Interviewer: A leucine on an exposed strand, with lysines close by, marks this site on microtubule-associated protein 1 light chain 3 gamma, from Osteoglossocephalai. The target sequence is: MAPFEKSMEMMPFKQRKCLATRKDEVCSIRSKFPNKLPVIVERYIREKTLPLLDKTKFLVPSELTLGQFLCLLRNKIALDSSQTLFLLVAEKSMSCMSSSMGDIYSHHRDADGFLYITYASQEVFGAPQLAARLPS

The starting nanobody, numbered sequentially along its chain, is: EVQLVESGGGVVQPGRSLRLSCAASGFTFDNYVDHWVRQAPGKGLEWIGWINSGGNTNYNPSLKSLVTISRDDSTNTLYLQMNSLRAEDTAIYYCARFDEVNDLLYFGYWGKGTLVTVSS

Predicted complex (target, then binder):
Amino acid sequence: MAPFEKSMEMMPFKQRKCLATRKDEVCSIRSKFPNKLPVIVERYIREKTLPLLDKTKFLVPSELTLGQFLCLLRNKIALDSSQTLFLLVAEKSMSCMSSSMGDIYSHHRDADGFLYITYASQEVFGAPQLAARLPS
Amino acid sequence: EVQLVESGGGVVQPGRSLRLSCAASGFTFDNYVDHWVRQAPGKGLEWIGWINSGGNTNYNPSLKSLVTISRDDSTNTLYLQMNSLRAEDTAIYYCARFDEVNDLLYFGYWGKGTLVTVSS
């Protein structure tokens, strides 16, 4: 993949597509797959070690647990067993592996209808140096 | 709908070998990746390996010497061969399939699992 095209793919999905387009995509997905959850999975923008996913749009069954999702996602991004993967929804690290994706979706879906999940190698809001530098 | 049914689990003695099967049925797409995953009592999910529609495999490095994944396309059946079993290999073993639809991935075809108990 050319460097320019790779840089364009690193832009957040919401910055690449307007709200109307995103809502239309969710509507189309829900029409074809009414029992699946439309999910956007993106690398944290400041992430330096984890690879990009080749695809960002996922159809996820509501009964899938976070642990099952994480297990397959780790494989998709080719992590070894020593590497830690954090999932962030609404700027919060998600750690309850028994939670269903349906429950996560119902509580955290965006107004456009997608659930947005960010992956990172570090707990972003819990990073010691970042927390120490945010006095508010 | 795609269904995945694991079989071949049971009680085996340490040092023995066991082959698990995963029968896939229902509608499938052209591009897919099949996985084996296990969960030992009181532990989280451990990824074992995958095989794609082209027959390429990839394994968890810590398990690579102990396992072999294969598939029979004529019967749509995935296999996990496990050798030199140890008590720590006691787990529920699951198969899972990714199907690709246009530019989307499914994370949702999981079997119910088959229990393997390695006990003397």

How do they meet?

Designer: That leucine, target Leu59, forms backbone hydrogen bonds with the binder's CDR3 loop, while framework residues cover a neighboring target helix. All structures and binding effects here are computed estimates, untested by experiment.

Interviewer: Rank F98L against the starting design. Which binds more strongly?

Designer: The variant is predicted to, and becomes the reference that we build on and compare against. Both side chains at this CDR3 position rest against target Leu72. Leucine may fit more easily, though the contacts don't explain the gain.

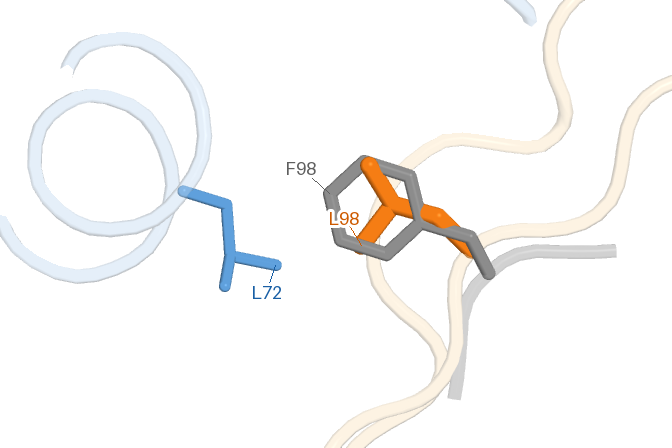
F98L beside target Leu72, with the old side chain gray, the new one orange and the target blue. Here and below, any dashes link polar atoms that lie close in one sampled model; a bond that most other predictions lack is treated as absent in the text.

Interviewer: Is the E100W, N102W and F107Y variant worse or better?

Designer: Far worse, by prediction. In CDR3, Trp100 loses glutamate's salt bridge to target Lys76, and Trp102 loses a backbone hydrogen bond to target Lys55. Binder Tyr107 hydrogen-bonds to the backbone of target Phe69, but brings a polar group into hydrophobic surroundings. Any of these could contribute.

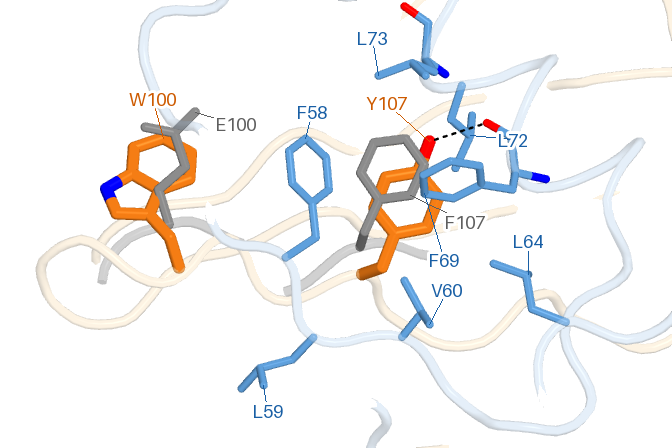
F107Y and E100W, with target residues including Phe58, Phe69 and Leu72.

Interviewer: What happens with E100D, N102Y and Y106M?

Designer: Predicted binding increases greatly, making this the reference. Binder Asp100 forms a salt bridge with target Lys55 instead of Lys76, and escapes the like charge of target Asp54. Binder Tyr102 keeps its backbone bond, while flexible Met106 touches target Lys36 as well as Phe33 and Leu59. Binder Leu104 also gains a backbone bond, so the whole loop may sit better.

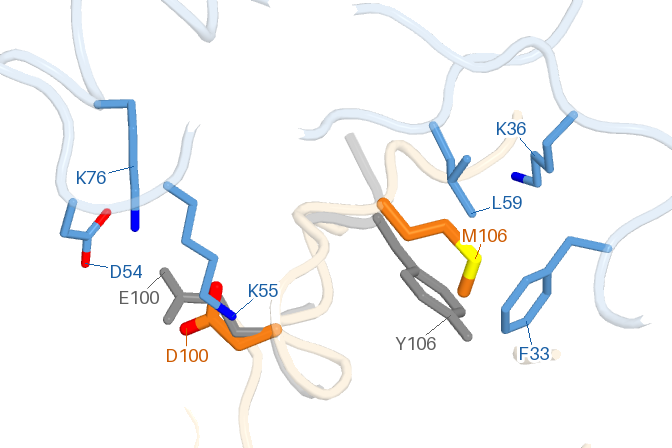
Y106M and E100D, with target Phe33, Lys36, Asp54, Lys55, Leu59 and Lys76.

Interviewer: Pick the word for N52D: stronger or weaker?

Designer: Weaker, in the model. Neither side chain at this CDR2 position holds a steady target contact. Binder Leu104 loses touch with target Ile29, but the cause is unclear.

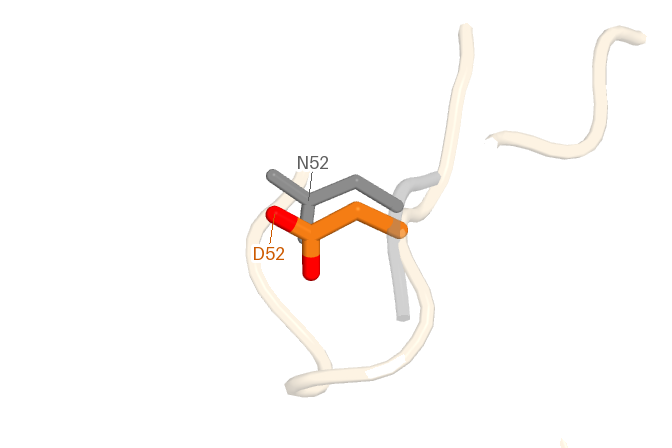
N52D, with no target residue close enough to draw.

Interviewer: True or false: D100E weakens binding.

Designer: False; predicted binding barely shifts, and the reference keeps Asp100. The longer glutamate reaches both target Lys55 and Lys76, while binder Tyr102 and Leu104 lose their backbone bonds to Lys55. Those effects may cancel, and E100D alone probably doesn't explain the earlier gain.

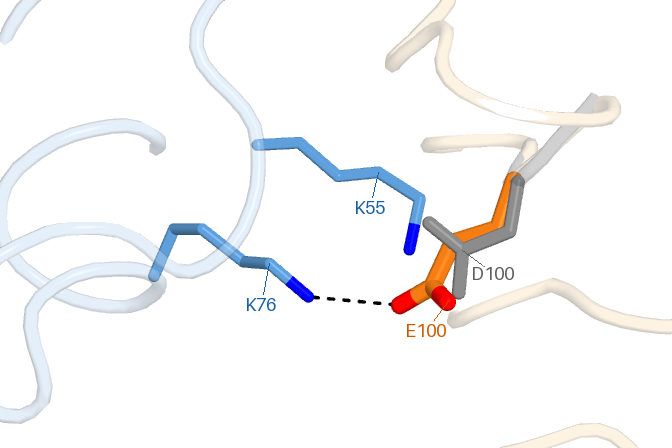
D100E with target Lys55 and Lys76.

Interviewer: Would D103Y, L104I and F107P count as affinity-maturing?

Designer: No, computed affinity erodes sharply, and the variant has no reliable placement. In the reference, Asp103 pairs with target Lys57, Leu104 lies against target Ile29, Lys57 and Leu59, and Phe107 bonds backbone to backbone with Leu59. Proline lacks an amide hydrogen and could disrupt that pairing, though this trial doesn't isolate it.

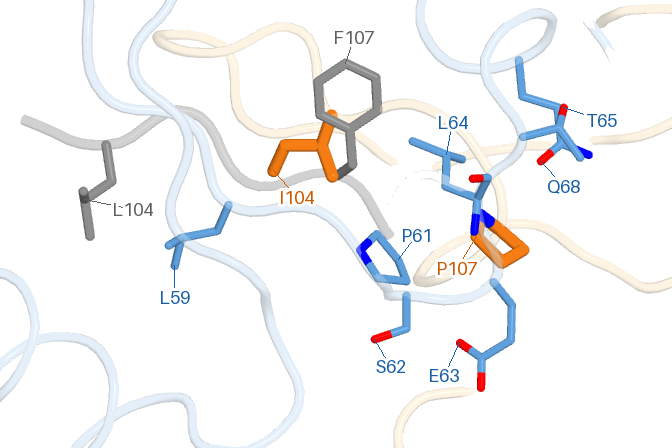
F107P and L104I laid onto the reference pose, near target Leu59, Pro61 and Leu64.

Interviewer: How does F29Y with L104I and F107L rank?

Designer: The reference is expected to bind more strongly. CDR1 position 29 only grazes target Phe33 either way. Binder Ile104 retains just target Leu59, and Leu107 keeps its backbone bonds but loses target Leu64. Isoleucine branches next to the backbone, which may suit position 104 poorly.

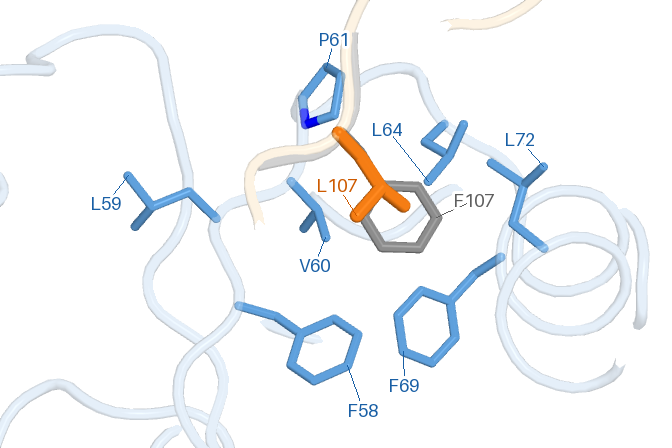
F107L among target residues including Phe58, Leu64 and Phe69.

Interviewer: Is the L98F, Y102N and F107P variant better or worse?

Designer: Far worse in the prediction, with no dependable bound structure. Two substitutions restore starting residues, perhaps undoing earlier gains. Proline also removes the ring that nestles among target Phe58, Val60, Leu64, Phe69 and Leu72.

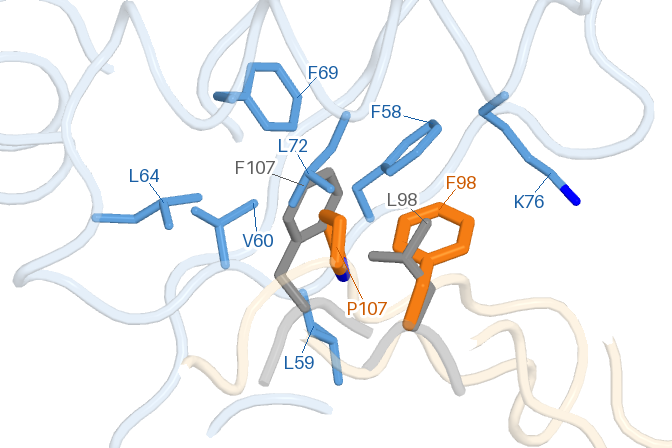
F107P and L98F, with target residues including Leu59, Phe69 and Leu72.

Interviewer: Suppose D100F, L104I and F107R go in. What happens?

Designer: Modeled binding drops steeply, and the new contacts are too uncertain to read. Binder position 100 gives up the charge that pairs with target Lys55, while Arg107 puts a charge where phenylalanine meets a hydrophobic patch. Both are plausible costs, as is Ile104.

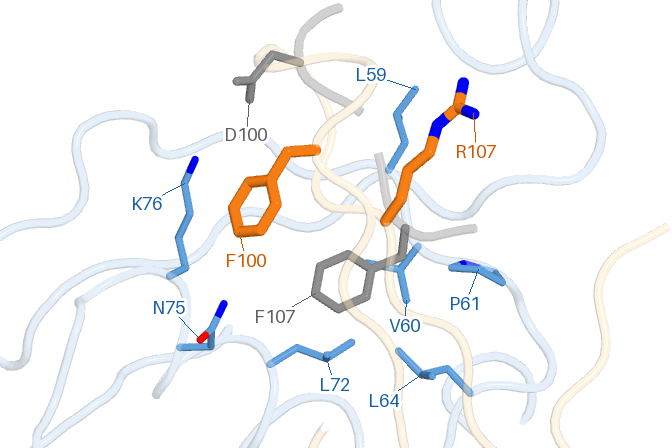
F107R and D100F, with target residues including Val60, Leu64 and Lys76.

Interviewer: Stronger or weaker for V33E, M106I and Y109T?

Designer: Stronger, by prediction, and this becomes the reference. In CDR1, Glu33 forms a salt bridge with target Lys76, where valine has no lasting contact. Binder Ile106 keeps methionine's partners, and Thr109 only brushes target Glu63, which tyrosine rests against. The new charge pair is a likely contributor, but the substitutions arrive together.

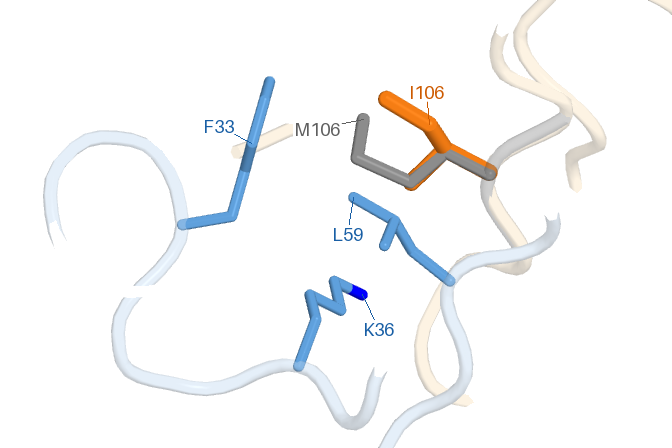
M106I with target Phe33, Lys36 and Leu59.

Interviewer: True or false: H35L, L104V and T109M make a weaker binder.

Designer: True, according to the model. Leu35 in CDR1 still meets target Leu72 and Asn75, and binder Met109 settles against target Pro61 and Glu63. Binder Val104, however, loses the backbone bond to target Lys55. Valine branches like isoleucine, again hinting that this shape fits poorly there.

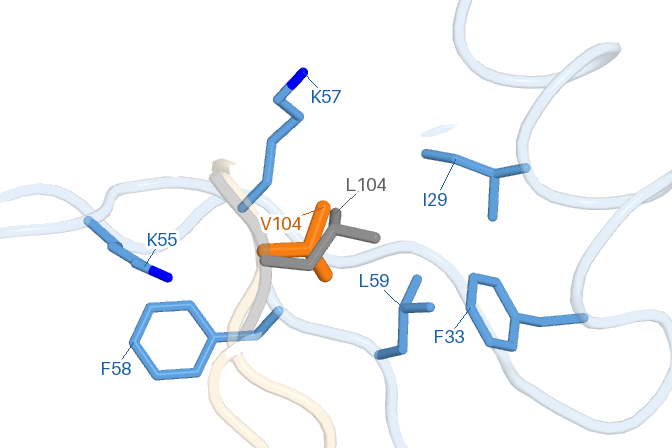
L104V with target residues including Lys55, Lys57 and Leu59.

Interviewer: Would F107L alone mature affinity?

Designer: No, predicted affinity stays flat, so the reference keeps Phe107. Leucine gives up target Val60 and Leu64 but retains Phe58, Phe69, Leu72 and the backbone bonds, which apparently suffices. The earlier loss with F107L may therefore owe more to L104I or F29Y, although the background differs.

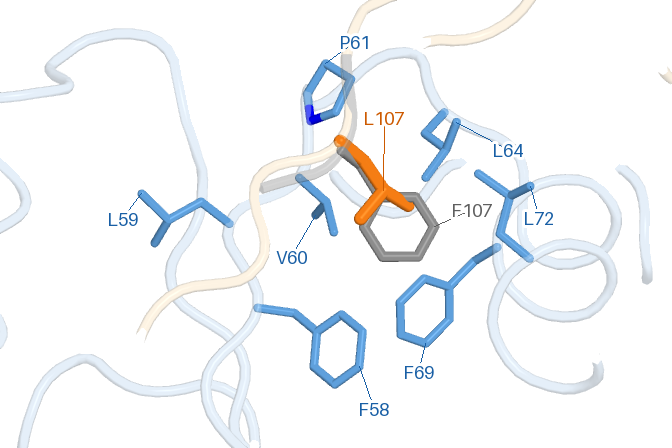
F107L beside target residues including Phe58, Val60, Leu64 and Leu72.

Interviewer: Rank Y102P, L104Y and I106M together against the reference.

Designer: They look equivalent in the prediction, and the reference stays. Binder Tyr104 keeps its backbone bond, reaches target Ile29 and Phe58, and hydrogen-bonds to target Glu25. Binder Met106 keeps the same partners, but Pro102 loses its bond to target Lys55, and binder Asp103 loses its salt bridge. Gains and losses may balance.

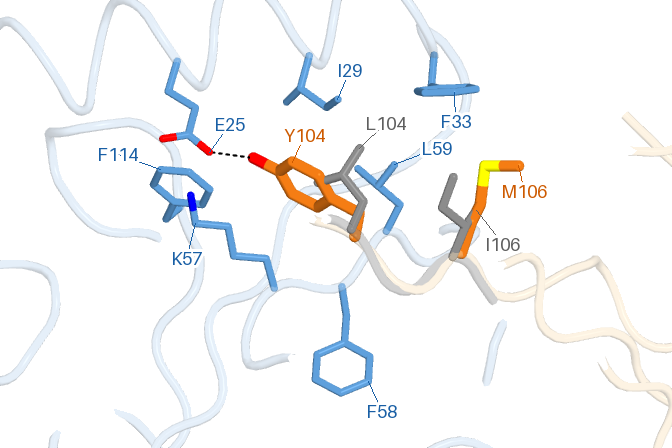
L104Y and I106M, with target residues including Glu25, Ile29 and Phe33.

Interviewer: Is the A96G, L105I and F107R variant worse or better?

Designer: Predicted binding is far worse, without a trustworthy bound arrangement. In the reference, Ala96 scarcely reaches target Leu72, while Leu105 pairs with the backbone of target Lys57 and Leu59. Glycine could loosen the loop and isoleucine could disturb that pairing, while arginine again brings charge to a hydrophobic position.

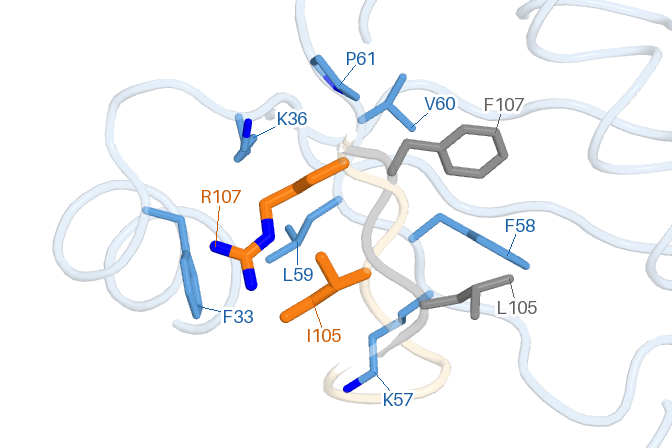
F107R and L105I, with target residues including Lys57, Phe58 and Leu59.

Interviewer: What happens to binding with H35V, L98F and I106V?

Designer: It is expected to decrease. Binder Val35 and Val106 keep their partners with smaller side chains, but Phe98 loses target Lys76, and binder Trp50 loses its hydrogen bond to target Asn75. This fits the earlier preference for Leu98 without isolating it.

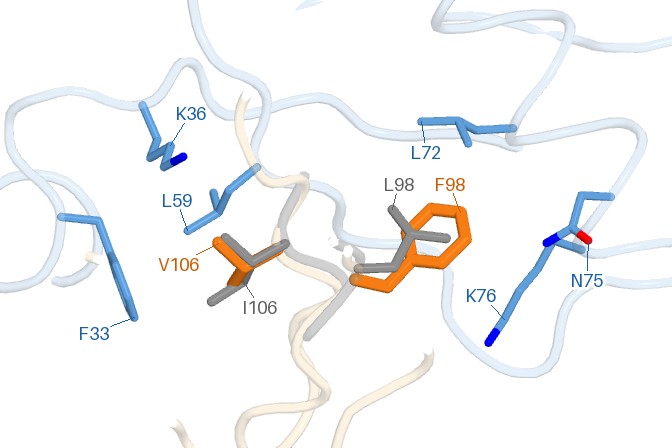
I106V and L98F, with target Phe33, Lys36, Leu59, Leu72, Asn75 and Lys76.

Interviewer: Which design ranks highest overall?

Designer: The one carrying V33E, F98L, E100D, N102Y, Y106I and Y109T, predicted to bind far better than the start. Its sequence is: EVQLVESGGGVVQPGRSLRLSCAASGFTFDNYEDHWVRQAPGKGLEWIGWINSGGNTNYNPSLKSLVTISRDDSTNTLYLQMNSLRAEDTAIYYCARLDDVYDLLIFGTWGKGTLVTVSS

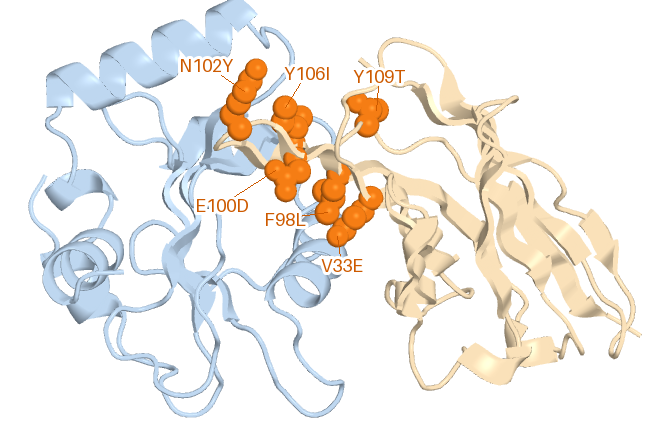
The final complex, with the target pale blue, the binder pale orange and side chains that differ from the start as orange spheres.

Interviewer: What does this target want from a binder?

Designer: The predictions favor a CDR3 that pairs with the target's strand through the backbones of binder positions 105 and 107. Hydrophobic binder side chains support it: phenylalanine or leucine at 107, leucine at 98 and 105, isoleucine or methionine at 106, and leucine or perhaps tyrosine at 104. Acidic residues at binder positions 33, 100 and 103 meet target Lys76, Lys55 and Lys57, while binder His35, Val37, Leu45, Trp47, Trp50 and Trp110 cover the helix.

On the binder, the predictions disfavor Asp52 and Phe98. On the less direct evidence of combined substitutions, they also argue against proline, arginine or tyrosine at 107, aromatics at 100, and isoleucine or valine at 104.